A glutamate on one of the target's helices is the most distinctive residue of this site, a negative charge set among methionine and isoleucine side chains. The target is a type II toxin-antitoxin system toxin of the MqsR family, from Lactobacillaceae, and the binder is a 113-residue nanobody. All structures and binding changes described here came from a computer model judging predicted interfaces, and none was measured.

Target sequence: MSCASQSTIKRFLIDFKKSLANGNWEIVQRREEYARLSMTPSAAKIILMELTPDDYVSGPENDRDRVGEFLWKFHKDGVLENDLYIKLKLIEDHAKVISFHETIYD

Starting nanobody: DVQLQASGGGSVQAGGSLRLSCVASQNISWHYVLGWYRQVPGSQRERVALIYNYNPEYAGSVEGRFTISRDNAKNSIYLQMNNLKPEDSAVYYCRASYVDPYWGQGTQVTVSS

Here is the predicted structure of the unmutated complex.
């Protein structure tokens, strides 16, 4: 499991957030999962802009399906009583949200 | 380090209004997410309202009643709270965050029936 230094996590967040702020971003996850949150892309953008290193879980990790691309994982608590599971990529200056959904426990 | 000073709390009867203010010790970049959180003793802080640039988002429980705004010239953010309910009683905290979060000390809001 990859465990980045705090300075590396901060650099990623700065770069990811620049792309987010410039509008160079997209949400890639399946619509069914996204719809469960009842969250607009505008609201999702604000939550993503609020990420800090304390939300970091792991990354960069190789994406098995996309050689040369790396996954960054975060958890954010306090949204509607549940944690948010967040999985991101930054490809050059294009930000991708691969996962953005509540953690659902059986 | 950014220091945040919250004010404007107090006691009010249900249906009343209050306006909270939060002044930053230095310029707050447009990159920051600014917001108000609240906490009742024994519970986690909950998000009340966030603003990024000029786009706000609200908790469902306050939508339509609360308005967050910012004044960059005064390094300030505000929370206008209308039609207050007893369940809005809490300590309210302002927050400014880009990569490192900064918190105000909080201001008490008490809404009586």

Residues are numbered sequentially along each chain, without an antibody numbering scheme. In the starting design, that glutamate, the target's E50, formed salt bridges with the binder's R47 and R95 and a hydrogen bond with its Y37. CDR2 lay along the same helix, around the target's I46 and M49, while CDR3 reached across to the target's K10, I14 and K17. Each trial made one or more replacements in the template, meaning the best design up to that point.

## Trial 1: V33M

The binder's V33, in CDR1, rested against the target's M49 and E50. Replacing it with methionine was predicted to diminish binding sharply. The model could no longer place the nanobody with confidence. Valine is short and branched, and a longer side chain probably had too little room so close to the helix.

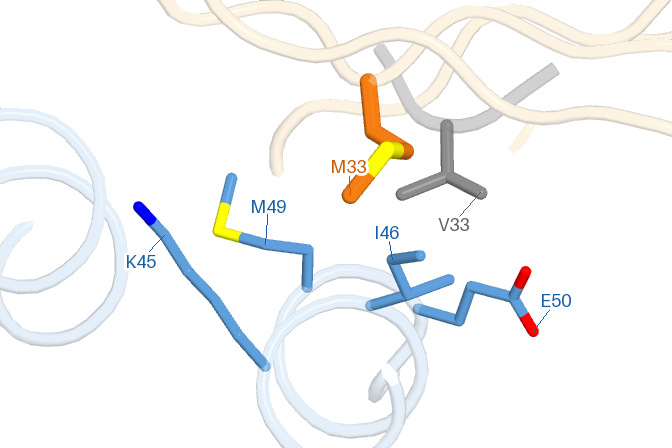
V33M beside the target's K45, I46, M49 and E50, with the old side chain in gray, the new one in orange and target residues in blue. Dashes in these pictures mark polar contacts in a single prediction; a bond that most other predictions lack is treated as absent in the text.

## Trial 2: S97R and P101E

Both replacements fell in CDR3, where S97 grazed the target's E50 and T52, and P101 lay against T52. The variant ranked far worse. It had no reliable binding pose to inspect. A bulky arginine may have crowded the interface, or the loop may have suffered from trading proline for a charged residue, but the effects could not be separated.

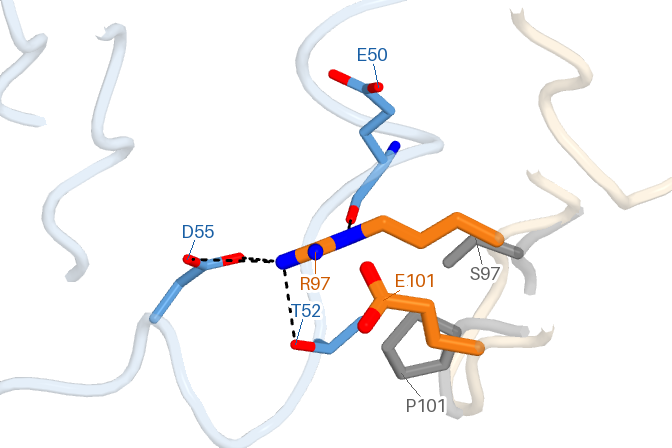
S97R and P101E with the target's E50, T52 and D55.

## Trial 3: S97Y

Here S97, with its light touch on the target's E50 and T52, alone became tyrosine. Predicted binding fell steeply, and the docking was again uncertain. Both variants at this position had introduced a large side chain, which suggests that the serine occupied a tight space despite making little contact.

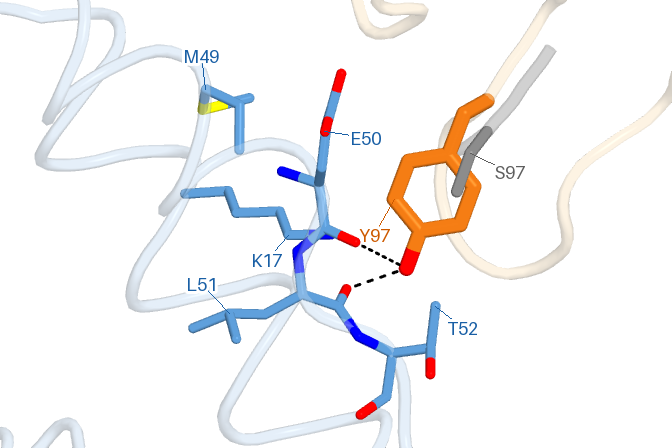
S97Y with the target's K17, M49, E50, L51 and T52.

## Trial 4: H31N and Y32W

In CDR1, H31 only brushed the target's M49, and Y32 had no consistent contact with the target. The double replacement ranked better and became the template.

N31 and W32 stayed as peripheral as the residues they replaced, although the binder's R47 now also pressed against the target's E50. The new side chains' contacts did not explain the gain. A shift in loop shape is possible, and neither replacement can be credited alone.

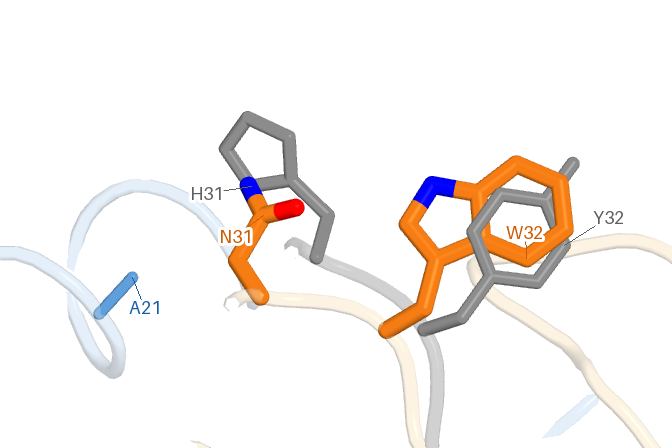
H31N and Y32W with the target's A21.

## Trial 5: V99D

The CDR3 residue V99 nestled among the target's K10, L13, I14 and P53. An aspartate there was predicted to diminish binding greatly, leaving no trustworthy pose. Although a lysine was nearby, this patch is mostly hydrophobic, and pulling a carboxylate out of water to sit in it was probably costly.

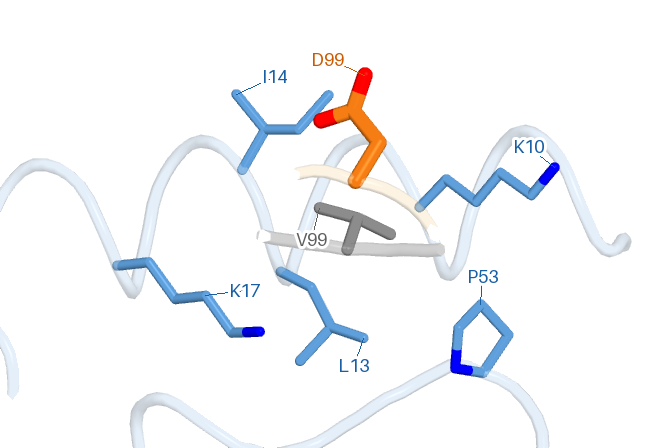
V99D, laid onto the earlier design's pose, with the target's K10, L13, I14, K17 and P53.

## Trial 6: D100N

Next along the loop, the binder's D100 formed a salt bridge with the target's K10. Asparagine, similar in shape but uncharged, ranked far worse.

N100 hardly reached K10. Elsewhere, the binder's R47 lost its close fit against E50 and its hydrogen bond to the target's D77 backbone. The binder's L50 and R95 settled against E50, with R95 now near the like-charged K76 of the target. The charge at position 100 likely helped hold CDR3, and perhaps the wider interface, in place.

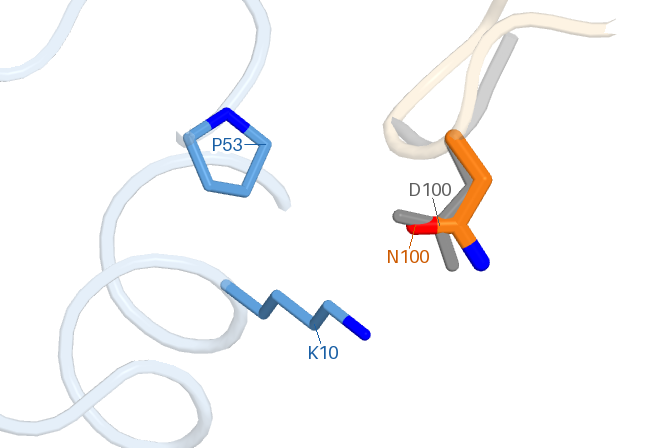
D100N with the target's K10 and P53.

## Trial 7: E57I

In CDR2, E57 lay on the target's A43 and I46. Replacing it with isoleucine was predicted to boost binding, and the new template carried it along with H31N and Y32W.

I57 kept both contacts and added the target's I47. These nonpolar neighbors offer a glutamate nothing to pair its charge with, so a hydrophobic side chain was probably the better match.

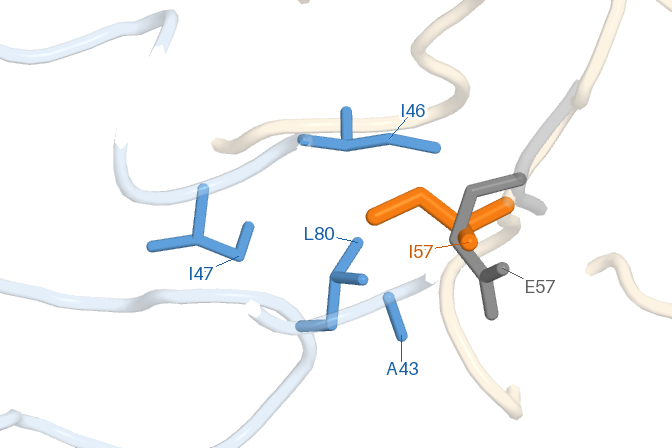
E57I with the target's A43, I46, I47 and L80.

## Trial 8: N53Q and V99D

This trial combined a replacement at N53, a CDR2 residue without lasting target contact, with aspartate at V99, which touched the target's K10, L13, I14 and P53. The pair ranked far below the template.

Q53 stayed clear of the target, while D99 retained only K10 and I14. The binder's P101 also slipped off T52, and R47 fitted less closely against E50. Given trial 5, the aspartate was the likelier cause.

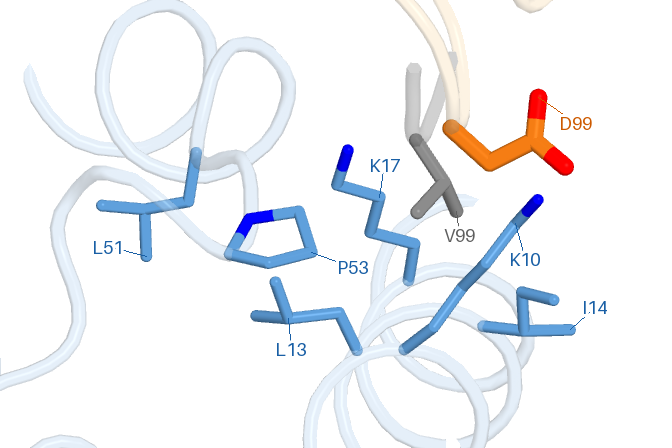
V99D with the target's K10, L13, I14, K17, L51 and P53.

## Trial 9: V33L and V99D

Two binder valines changed together: V33, against the target's M49 and E50, and V99, in the patch around L13 and I14. The model predicted a large loss of binding and found no convincing placement. Leucine may have crowded position 33, as methionine seemed to, but V99D could account for the result by itself.

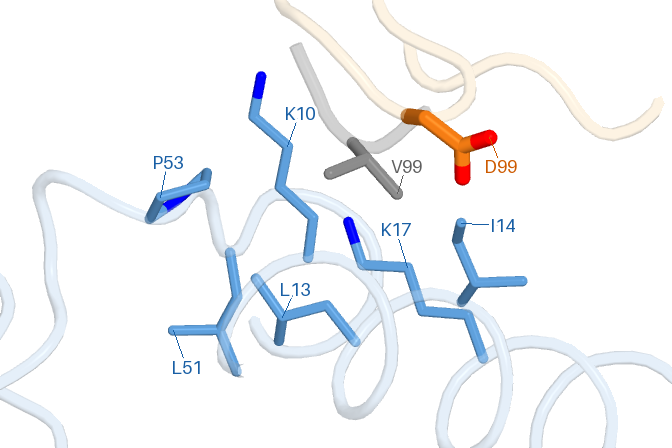
V99D, laid onto the earlier design's pose, with the target's K10, L13, I14, K17, L51 and P53.

## Trial 10: V99D

V99D was now made alone in the template containing I57, where the valine still touched the target's K10, L13, I14 and P53. It ranked far worse. D99 stayed against K10 but lost the three nonpolar partners, supporting the inference that this spot needs a hydrophobic side chain.

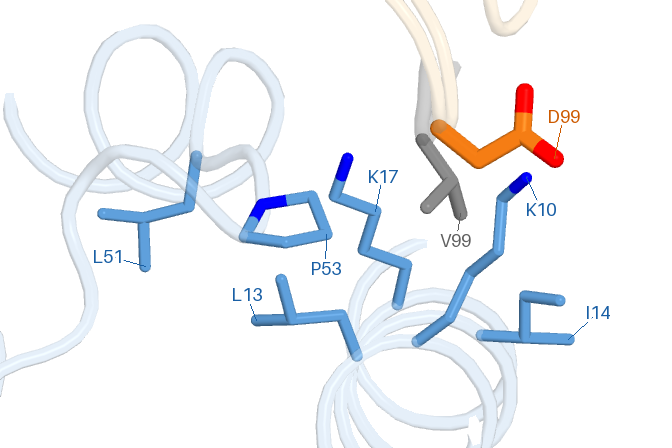
V99D with the target's K10, L13, I14, K17, L51 and P53.

## Trial 11: Y52F

The binder's Y52, in CDR2, covered the target's K45, I46 and M49. Removing its hydroxyl with Y52F left predicted binding essentially unchanged, and the template kept its tyrosine.

F52 held the same contacts and reached the target's A21. The binder's Y98 also gained contact with I14 and hydrogen bonds to the I14 and K18 backbones, without an overall benefit. The hydroxyl at position 52 appeared dispensable.

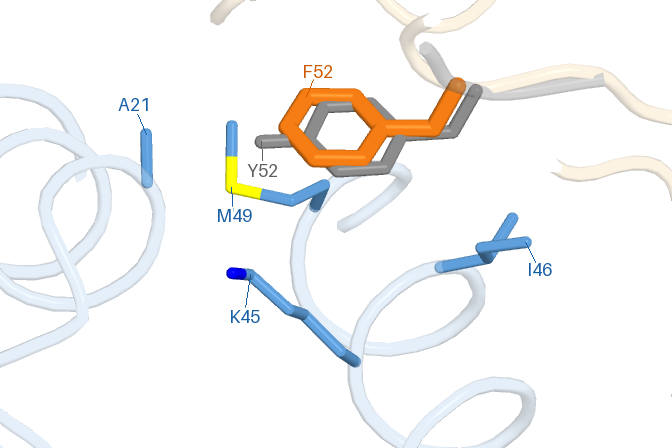
Y52F with the target's A21, K45, I46 and M49.

## Trial 12: N53Q

The binder's N53, which had no steady partner on the target, was lengthened to glutamine by itself. The variant ranked level with the template and was not kept. Q53 found no partner either, which further pointed to V99D as the source of the loss in trial 8.

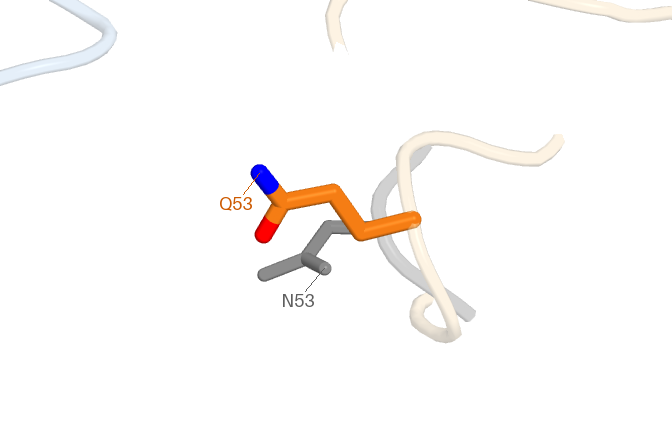
N53Q, with no target residue close enough to be drawn.

## Trial 13: Y58F

At the edge of the interface, the CDR2 residue Y58 skimmed the target's L80. Phenylalanine made no appreciable difference to the ranking, so the template stood. F58 touched L80 just as lightly, suggesting that this hydroxyl also contributed little.

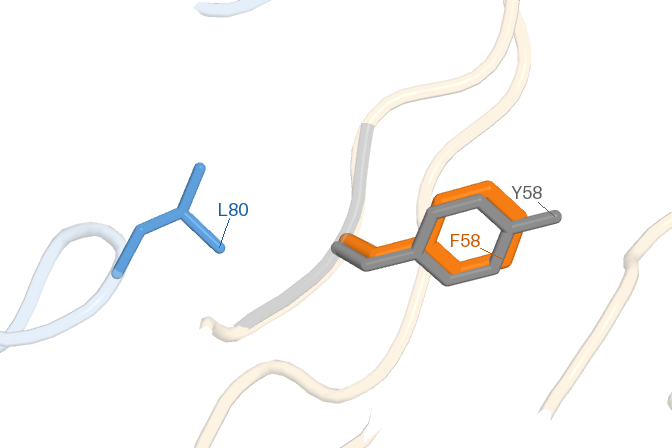
Y58F with the target's L80.

## Trial 14: Y58W

The same Y58, in faint contact with the target's L80, next became tryptophan. This replacement was predicted to diminish binding substantially.

W58 had no stable contact with the target, the binder's I57 lost I47, and its P101 lost T52. Since phenylalanine had been tolerated, the larger double ring probably disturbed how the nanobody sat.

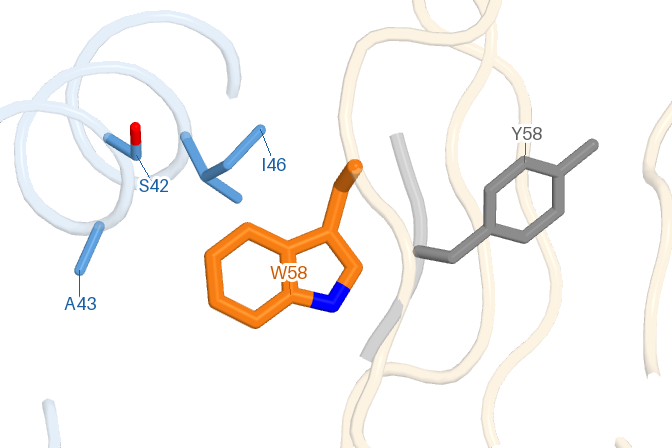
Y58W, with the old binder laid onto the new pose, and the target's S42, A43 and I46.

## Trial 15: N31S and I57L

The binder's N31 brushed the target's M49, while I57 rested on A43, I46 and I47. With serine and leucine in their places, the design ranked about the same, and neither was carried forward.

S31 remained marginal. L57 exchanged A43 for the target's L80, and the binder's Y98 picked up I14. Leucine seemed to cover the nonpolar patch comparably, though it was not tested alone.

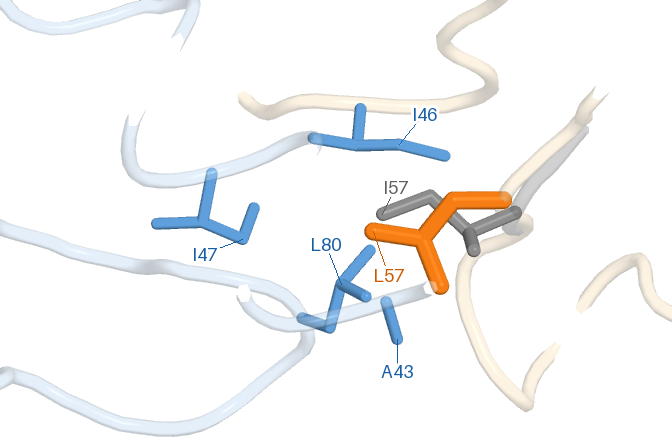
I57L with the target's A43, I46, I47 and L80.

## Trial 16: Y52L

Leucine replaced the aromatic ring of Y52, which lay over the target's K45, I46 and M49. Predicted binding held steady, and the template was retained. L52 reached the same residues. Together with Y52F, this suggested that nonpolar bulk mattered more here than aromaticity.

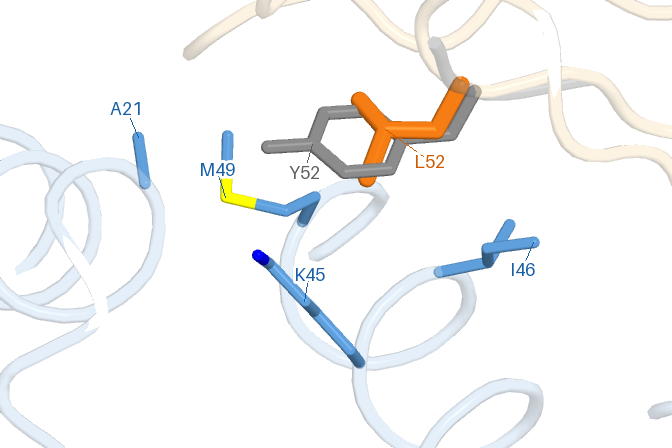
Y52L with the target's A21, K45, I46 and M49.

## Trial 17: P101I

The CDR3 proline that leaned on the target's T52 became isoleucine. The ranking scarcely moved, so P101 stayed. I101 preserved the T52 contact, though the binder's V99 lost touch with P53. Proline's rigid ring was apparently not essential when another nonpolar residue took its place.

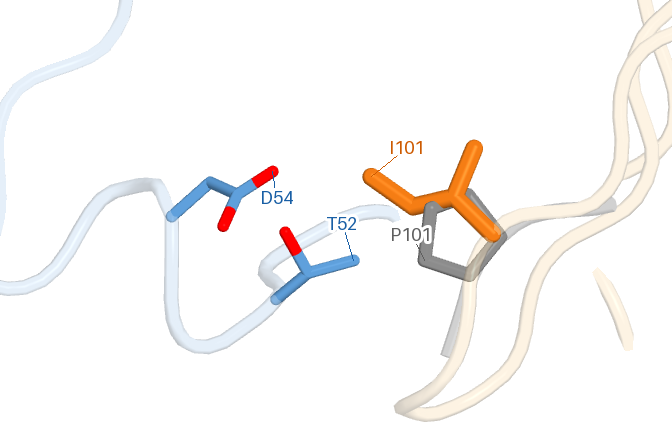
P101I with the target's T52 and D54.

## Trial 18: R95W

At the base of CDR3, R95 formed a salt bridge with the target's E50. A tryptophan in its place ranked worse.

W95 lay against E50 but could not pair with its charge, and the binder's R47 lost its hydrogen bond to the D77 backbone. Y98 gained contact with the target's I14 and a hydrogen bond to its backbone, which did not make up the difference. The drop was smaller than with D100N, perhaps because E50 still had R47 as a positive partner.

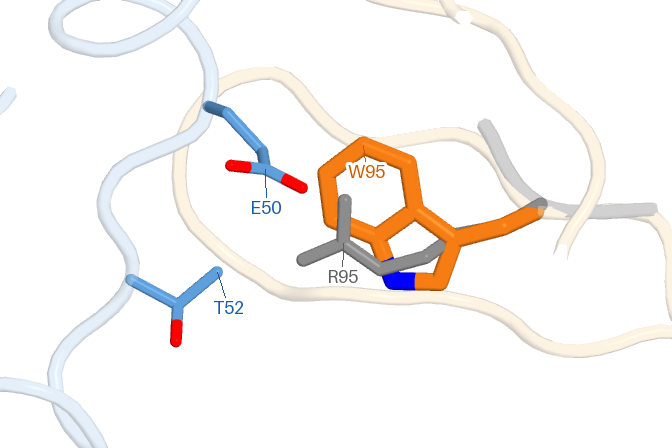
R95W with the target's E50 and T52.

## Trial 19: I57M

Methionine replaced I57, the binder residue on the target's A43, I46 and I47. It was predicted neither to boost nor to diminish binding noticeably, and it was not adopted.

M57 traded I46 for the target's L80, while the binder's Y98 again gained the I14 contact and backbone hydrogen bond. This patch seemed to accept hydrophobic side chains of several shapes.

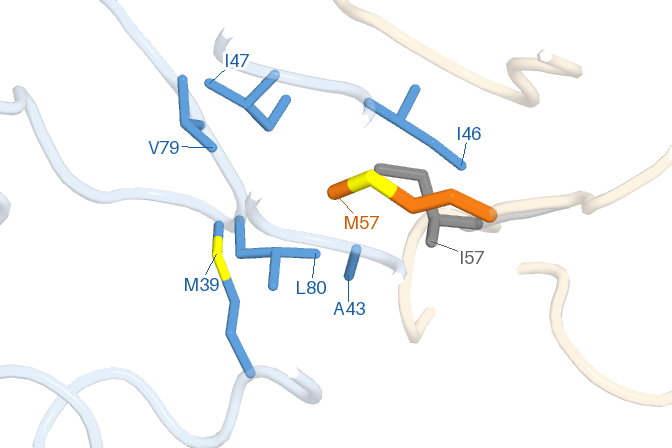
I57M with the target's M39, A43, I46, I47, V79 and L80.

## The best design and what the target favors

The best design was the template from trial 7, carrying H31N, Y32W and E57I. It ranked far better than the starting nanobody, and its interface was predicted with confidence.

Final nanobody: DVQLQASGGGSVQAGGSLRLSCVASQNISWNWVLGWYRQVPGSQRERVALIYNYNPIYAGSVEGRFTISRDNAKNSIYLQMNNLKPEDSAVYYCRASYVDPYWGQGTQVTVSS

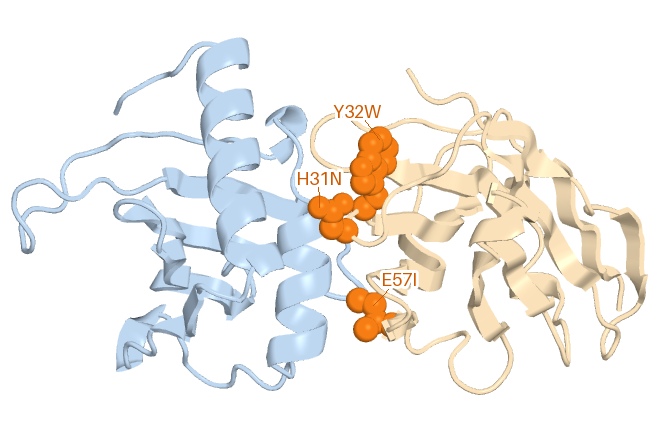
The final complex, with the target in pale blue, the binder in pale orange and the side chains that differ from the start as orange spheres.

The predictions favored a binder that answers the target's charges. The target's E50 was held by the binder's Y37, R47 and R95, of which only R95 was varied, with arginine preferred to tryptophan. The target's K10 called for a negative charge at binder position 100, where even a close neutral analogue was costly.

Around those charge pairs, the predictions favored hydrophobic side chains: valine at binder position 99 against the target's L13, I14 and P53, and isoleucine or a similar residue at 57 near A43, I46 and I47. Position 52 accepted tyrosine, phenylalanine or leucine over the target's I46 and M49, and position 101 accepted proline or isoleucine against T52. The CDR1 pair N31 and W32 also helped, for reasons that remained unclear.

The changes to avoid, by these predictions, were acidic residues on the nonpolar patches at 57 and 99, loss of either tested salt bridge, and extra bulk where space appeared limited. That meant keeping a compact valine at 33, a small serine at 97 and a single aromatic ring at 58.